# Designing a minibinder against an IS110 family transposase from Rhodococcus

Target sequence: MVENVWVGIDIGRHAHHAAAVDDSGAVLWSRRIRNDQAEIERLLERVADVESVVWAIDMTAPESSLLRGVLHSHHQQVRYVPGRAVHSMTGAFAGEGKTDARDAVVIAQTARLRSDLARVSIPDDVAIALEGL

Starting minibinder sequence: GKKYILTYERDRDYDGDLVSSLTLFQITENGKLKVVESGEVKTNEDFLNLLKKIRIKYGLSKEKIEEFIYLVYKKNQ

All structures here are predictions, and each substitution's effect on binding is computed from them rather than measured.

## Contacts across the binder's sheet

Variant 1 is R12Y/K32Y. Binder Arg12 makes backbone hydrogen bonds with target Thr60 and rests against Tyr80, while binder Lys32 touches target Gln37 and forms a salt bridge with Glu41. The pair scores below the starting design and is dropped. No reliable binding mode emerges. Losing the salt bridge may contribute, but the two changes cannot be separated.

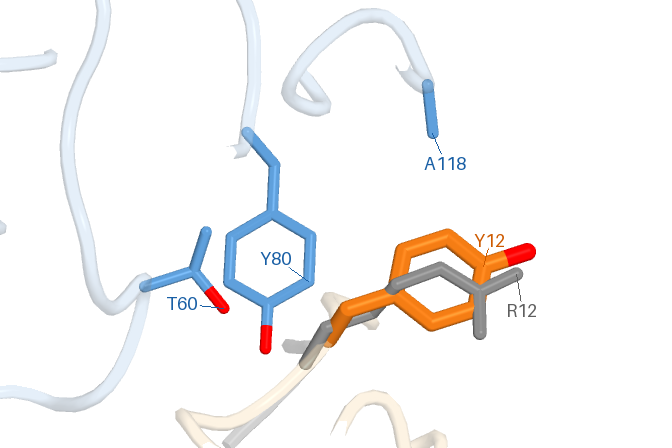
R12Y near target Thr60, Tyr80 and Ala118, with the old side chain gray, the new one orange and target residues blue. Dashes in these pictures mark polar contacts in a single prediction; the discussion ignores those that don't recur across predictions.

Variant 2 is D11F/Y14K. Binder Asp11 lies against target Thr60 and Ala61 and pairs with Arg68, and binder Tyr14 hydrogen-bonds through its backbone to target Tyr80 and Gly83. The calculation disfavors this variant, so the starting design stays. The binder's placement is again uncertain, perhaps because a bulky ring replaces the charge partner of Arg68.

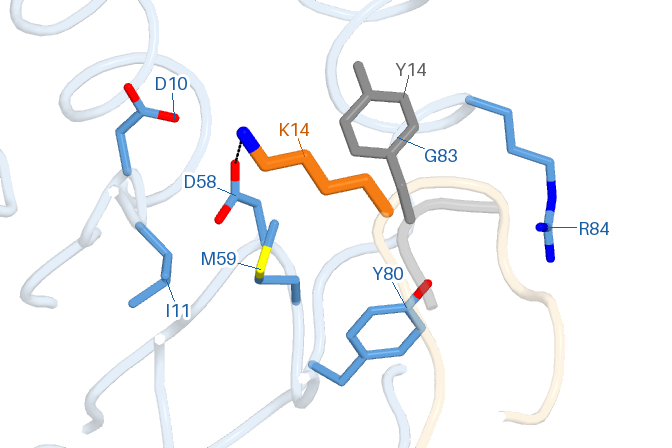
Y14K with target residues including Asp58, Tyr80, Gly83 and Arg84.

Variant 3, S21I/G59V, changes a binder serine that meets target Pro62 and a loop glycine that grazes target Glu131 to Leu133. It is predicted to be harmful and is set aside. There is no trustworthy complex to inspect, though both new side chains are larger and β-branched, which could crowd the interface or strain the loop.

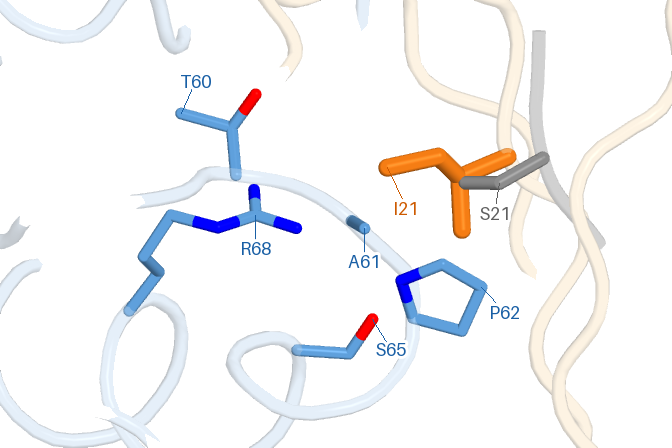
S21I near target Thr60, Ala61, Pro62, Ser65 and Arg68.

Variant 4 is T7K/S38L. Binder Thr7, on the first strand, touches target Ala127, and Ser38, on the third, touches target Pro62. This variant scores far above the starting design and becomes the best design so far. Lys7 keeps the Ala127 contact, forms a salt bridge with target Asp125 and hydrogen-bonds to Ser65. Leu38 nestles against target Arg13, Pro62 and Glu63, with a backbone hydrogen bond to Arg13. Charge pairing and added burial are both plausible sources of the gain.

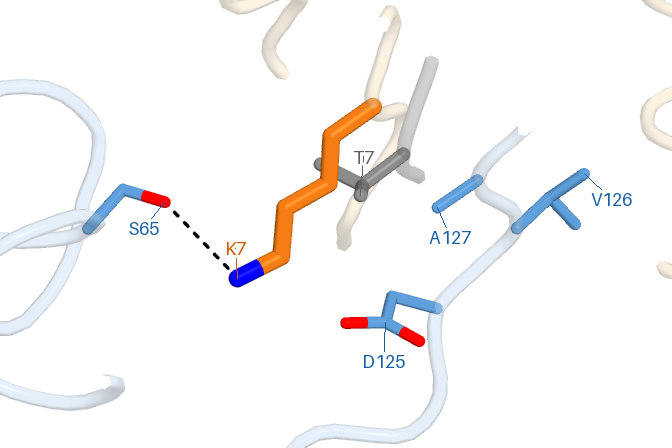
T7K with target Ser65, Asp125, Val126 and Ala127.

## The sheet's edges and the paired strands

Variant 5 is G1M/V35T. Binder Gly1 only brushes target Gly132, and binder Val35 rests on target Leu66. The calculation favors the pair, and both substitutions are carried forward. Met1 lies against target Glu131 and Gly132, and binder Lys2 and Tyr4 regain contacts with target Leu133. Thr35 trades the Leu66 contact for a backbone hydrogen bond with target Asn35. Either edge of the sheet may be better secured.

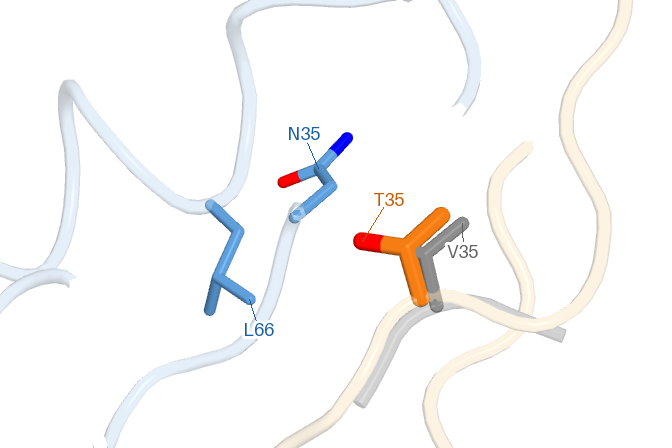
V35T with target Asn35 and Leu66.

Variant 6 is D11I/T35L. Binder Asp11 now touches target Pro123, and Thr35 has its backbone bond to target Asn35. The variant scores about level with the best design so far and is not adopted. Ile11 reaches target Thr60 and Arg68 as well as Pro123, whereas Leu35 loses the hydrogen bond and makes only glancing contacts. A gain and a loss may cancel, or both may matter little.

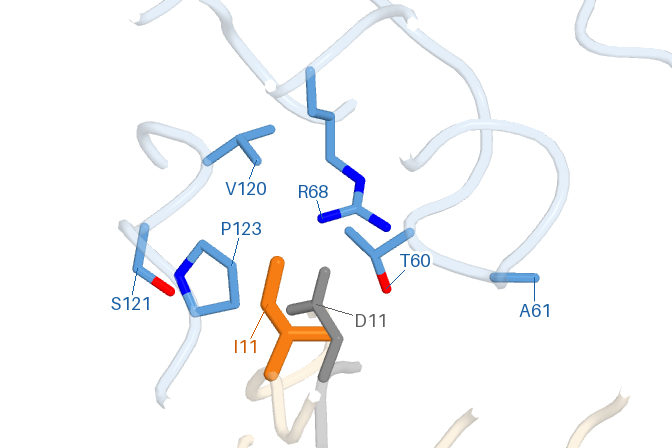
D11I with target residues including Thr60, Arg68 and Pro123.

Variant 7 is K2R/E9Q. Binder Lys2 pairs its backbone with target Gly132 and touches Leu133. Binder Glu9 hydrogen-bonds to target Ser65, forms a salt bridge with Arg68 and meets Pro123. The changes are predicted to be harmless, but bring no gain and are not kept. Arg2 behaves like the lysine. Gln9 loses the salt bridge but retains the other contacts and touches target Asp125, suggesting that this charge is dispensable.

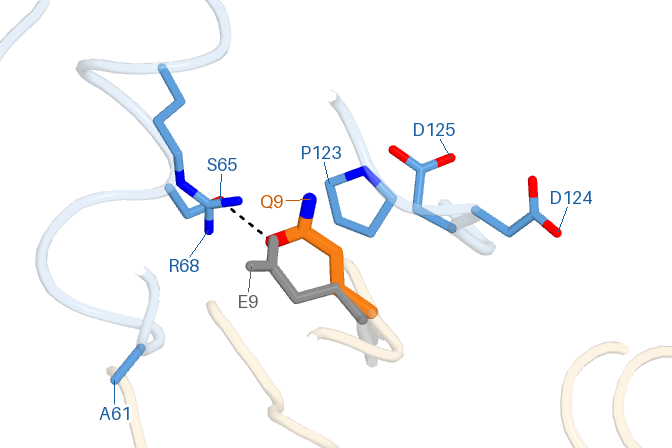
E9Q with target residues including Ser65, Arg68, Pro123 and Asp125.

Variant 8 is K7S/Y14K. Binder Lys7 engages target Ser65, Asp125 and Ala127, while Tyr14 leans on target Tyr80. The calculation strongly disfavors the pair, which is discarded. Ser7 manages only a hydrogen bond to Asp125. Lys14 leaves Tyr80 and forms salt bridges with target Asp10 and Asp58, yet these do not rescue the design. Losing the long, charged Lys7 is a likely cost, although Y14K also appeared in disfavored variant 2.

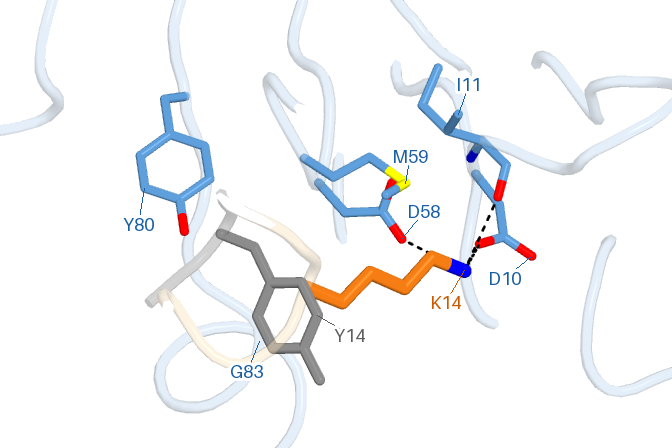
Y14K with target Asp10, Ile11, Asp58, Met59, Tyr80 and Gly83.

## Around target Val126

Variant 9 is S61Y/L71V. Binder Ser61, in a loop, scarcely reaches target Glu131, and Leu71, on the second helix, presses against target Val126. The result scores far below the best design so far and is rejected. The complex can no longer be modelled with confidence. Valine may be too short to cover Val126, or tyrosine too large for the loop.

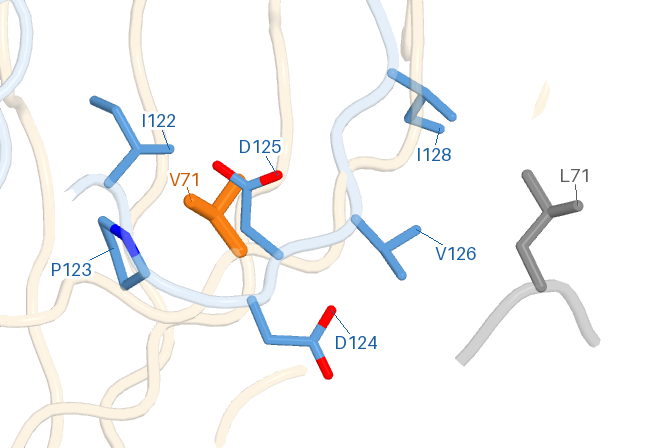
L71V near target Ile122 to Val126 and Ile128, with the variant laid onto the earlier design's pose.

Variant 10 is K3R/R10F. Binder Lys3 makes marginal contact with target Leu130 and Glu131, and Arg10 shares a backbone hydrogen bond with target Asp124. The pair is predicted to be helpful and becomes the best design so far. Arg3 remains peripheral. Phe10 keeps the backbone bond and lays its ring against target Asp124, Asp125 and Val126. That added packing is the likelier explanation, since a flat, nonpolar ring can cover both backbone and valine.

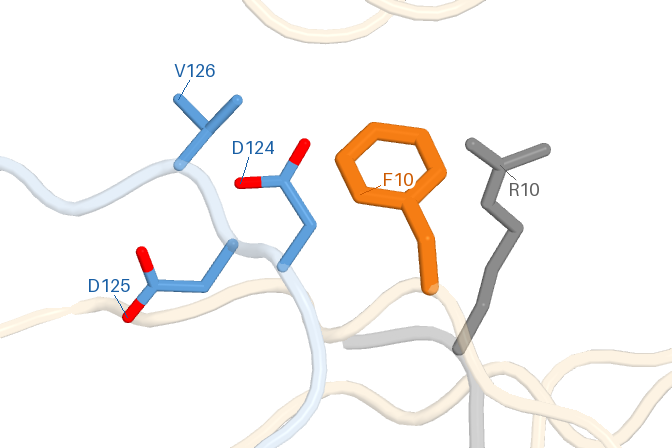
R10F with target Asp124, Asp125 and Val126.

## The target's C-terminal segment and nearby loops

Variant 11 is I27V/Y58F. Binder Ile27 has no consistent target contact, and Tyr58, on the first helix, makes a backbone hydrogen bond with target Leu133. The calculation is indifferent, and neither change is kept. Val27 stays clear of the target, and Phe58 preserves the bond, which needs no side-chain hydroxyl. A salt bridge appears between binder Glu37 and target Arg13 without evident benefit.

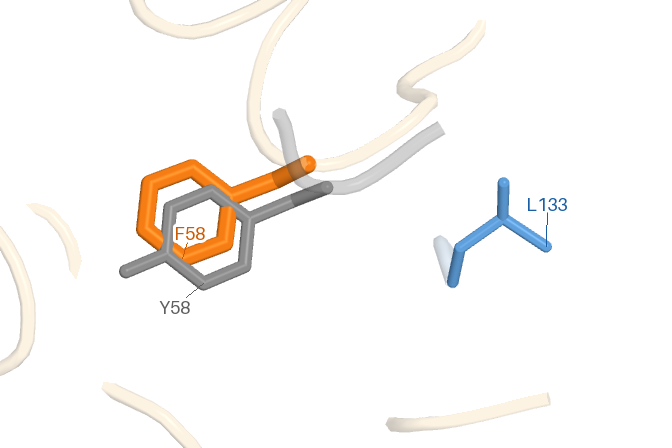
Y58F beside target Leu133.

Variant 12, L18I/Y58F, combines the same change at the Leu133 contact with one at binder Leu18, which does not steadily touch the target. It scores about the same as the best design so far, which stands. Ile18 finds no partner either, and the Phe58 and Glu37 contacts recur, so the isomer swap seems to offer the target nothing new.

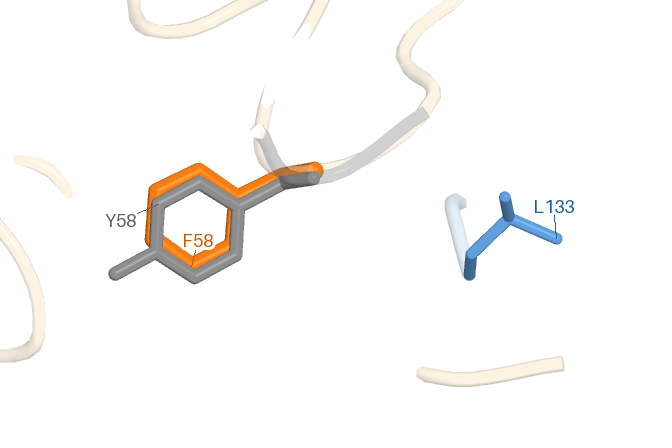
Y58F with target Leu133.

Variant 13 is F10R/D46E. Binder Phe10 covers target Asp124 to Val126, while Asp46, on the first helix, makes no lasting target contact. The calculation disfavors the variant, and it is dropped. Arg10 keeps the backbone bond to Asp124 but loses the ring's packing. Since Glu46 also stays off the target, position 10 is the probable cause, even though arginine might seem suited to neighboring aspartates.

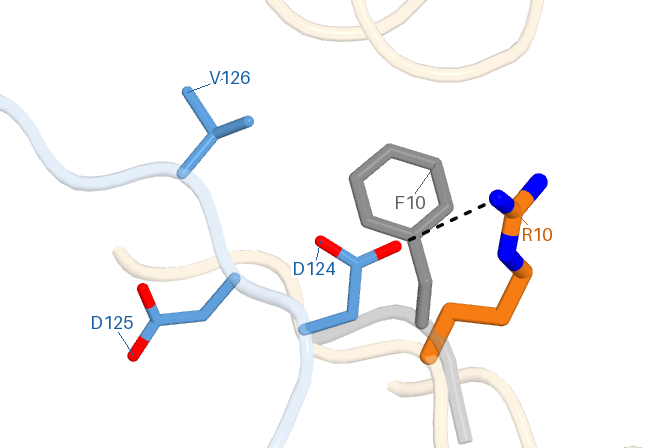
F10R with target Asp124, Asp125 and Val126.

Variant 14 is V19I/Y58F. Binder Val19 lightly touches target Ala61, and Tyr58 has its backbone bond to target Leu133. The pair is predicted to be harmless, without an advantage, and is left behind. Ile19 makes no stable contact, Phe58 holds the bond, and binder Glu37 again pairs with target Arg13. The faint Ala61 contact apparently matters little.

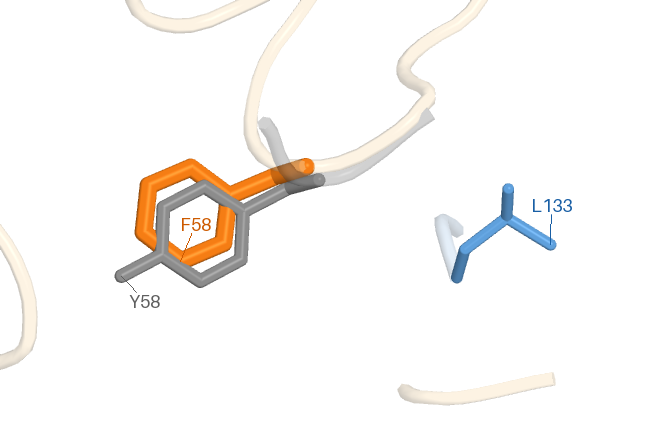
Y58F next to target Leu133.

Variant 15 is E9S/T35V. Binder Glu9 engages target Ser65, Arg68 and Pro123, and Thr35 now hydrogen-bonds to target Asn35 through both backbone and side chain. This variant scores below the best design so far and is not retained. Ser9 keeps only Pro123, Val35 returns to target Leu66, and binder Lys7 loses its salt bridge with target Asp125. Given that Gln9 and Leu35 were each tolerated in other pairs, the loss may reflect serine's short reach, or polar contacts disappearing at both sites together.

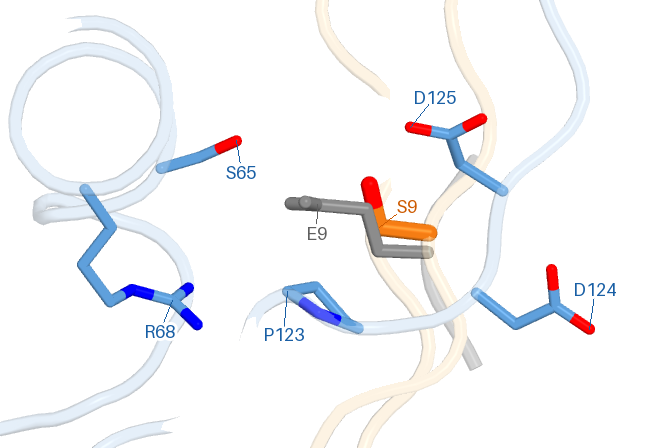
E9S with target Ser65, Arg68, Pro123, Asp124 and Asp125.

Variant 16 is Y58F/Y73N. Binder Tyr58 bonds to the backbone of target Leu133, and Tyr73, on the second helix, has no regular target partner. The calculation finds little to choose between this and the best design so far, which stays. Asn73 remains outside the interface, while the Phe58 and Glu37 contacts repeat. With four different partners, Y58F has now appeared neutral.

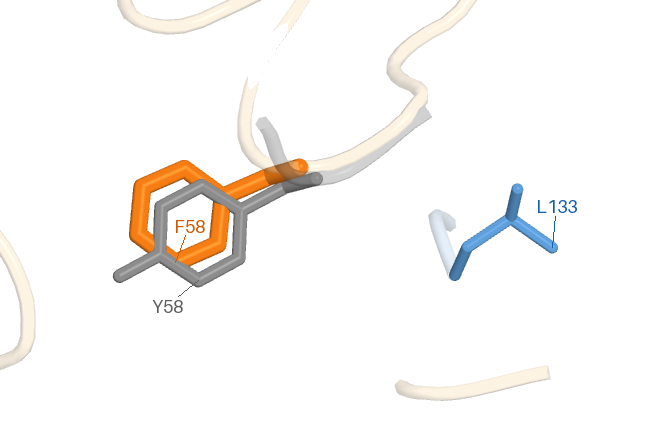
Y58F at target Leu133.

## The first and third strands

Variant 17 is L6M/L33T. Binder Leu6 pairs its backbone with target Ile128. Binder Leu33 makes backbone hydrogen bonds to target Gln37 and rests its side chain on Leu66. The pair is predicted to be very harmful and is rejected. Met6 keeps its bond and adds contact with target Leu130. Thr33 gains a hydrogen bond to Gln37 but abandons Leu66. Uncovering that hydrophobic residue could be costly, though methionine might also disturb the binder's packing.

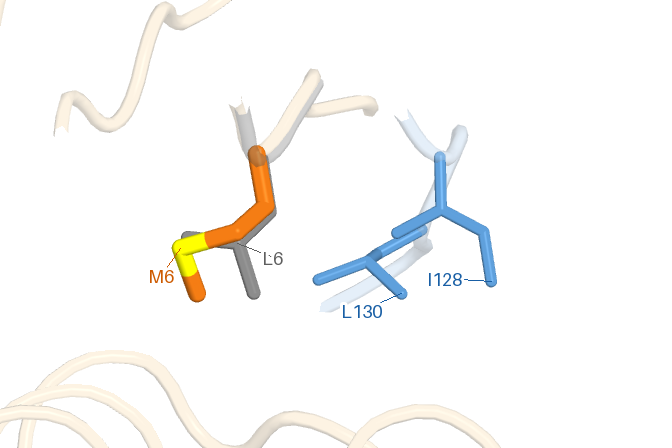
L6M with target Ile128 and Leu130.

Variant 18 is F10R/E40I. Binder Phe10 lies along target Asp124 to Val126, and Glu40 just skims target Pro62. It scores below the best design so far and is not kept. Ile40 does settle against Pro62, but Arg10 loses both the packing and the backbone bond, and binder Tyr14 slips off target Tyr80. Together with variants 10 and 13, this points to a preference for phenylalanine over arginine here.

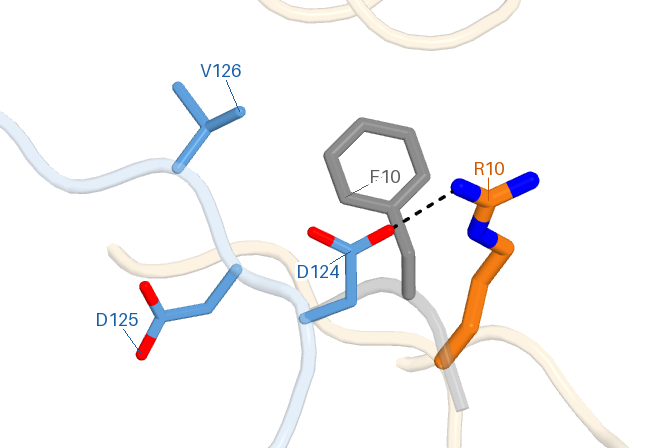
F10R beside target Asp124, Asp125 and Val126.

Variant 19 is M1P/K32I. Binder Met1 contacts target Glu131 and Gly132, while Lys32 touches target Gln37 and forms a salt bridge with Glu41. The calculation strongly disfavors it, and the best design so far stands. Pro1 retains only Glu131 and Ile32 only Gln37, and binder residues 11, 14 and 35 also lose packing. The missing salt bridge is a plausible cause, consistent with variant 1, but Lys32 was never changed alone.

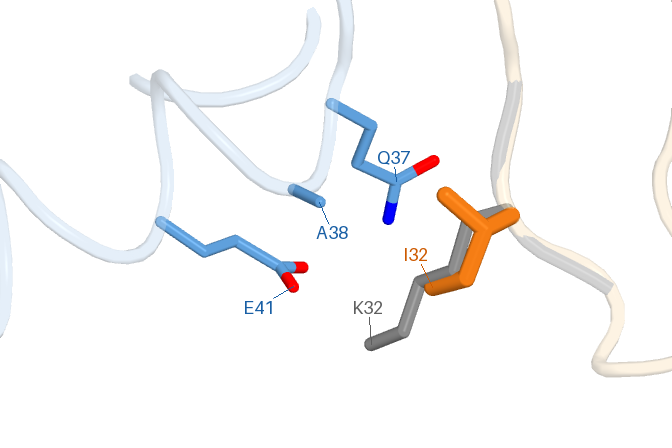
K32I with target Gln37, Ala38 and Glu41.

## What the target asks of a binder

The best design overall is variant 10, which carries G1M/K3R/T7K/R10F/V35T/S38L. It scores far above the starting design, and its interface is predicted with confidence.

Final sequence: MKRYILKYEFDRDYDGDLVSSLTLFQITENGKLKTVELGEVKTNEDFLNLLKKIRIKYGLSKEKIEEFIYLVYKKNQ

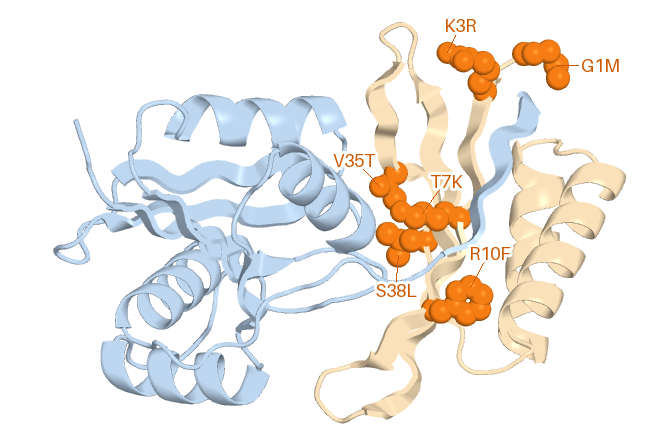
The whole final complex, with the target pale blue, the binder pale orange and side chains that differ from the start as orange spheres.

The modelled interface rests on strand pairing: binder residues 2, 4, 6, 8 and 10 bond to the backbones of target Gly132, Leu130, Ile128, Val126 and Asp124. Binder Leu60, Phe68, Leu71 and Val72 cover this strand's hydrophobic side chains, and Lys75 pairs with target Asp124.

Although substitutions were always tested in pairs, the predictions favor an aromatic ring at binder position 10 beside target Val126, lysine at 7 for target Asp125, and lysine at 32 for target Glu41. They also favor leucine at 33 against target Leu66, leucine at 38 against target Pro62, and a long polar side chain at 9 that reaches target Ser65. Met1 and Thr35 are favored together, though Thr35 appears replaceable.

Conservative changes at binder positions 2, 18, 19, 27 and 58 make little predicted difference. The calculations argue against shortening residues 7, 9, 33 or 71, removing the charge at 32, or placing lysine at 14 or arginine at 10. Added bulk at 21, 59 or 61 also calls for caution, as it occurs only in variants whose binding mode could not be predicted.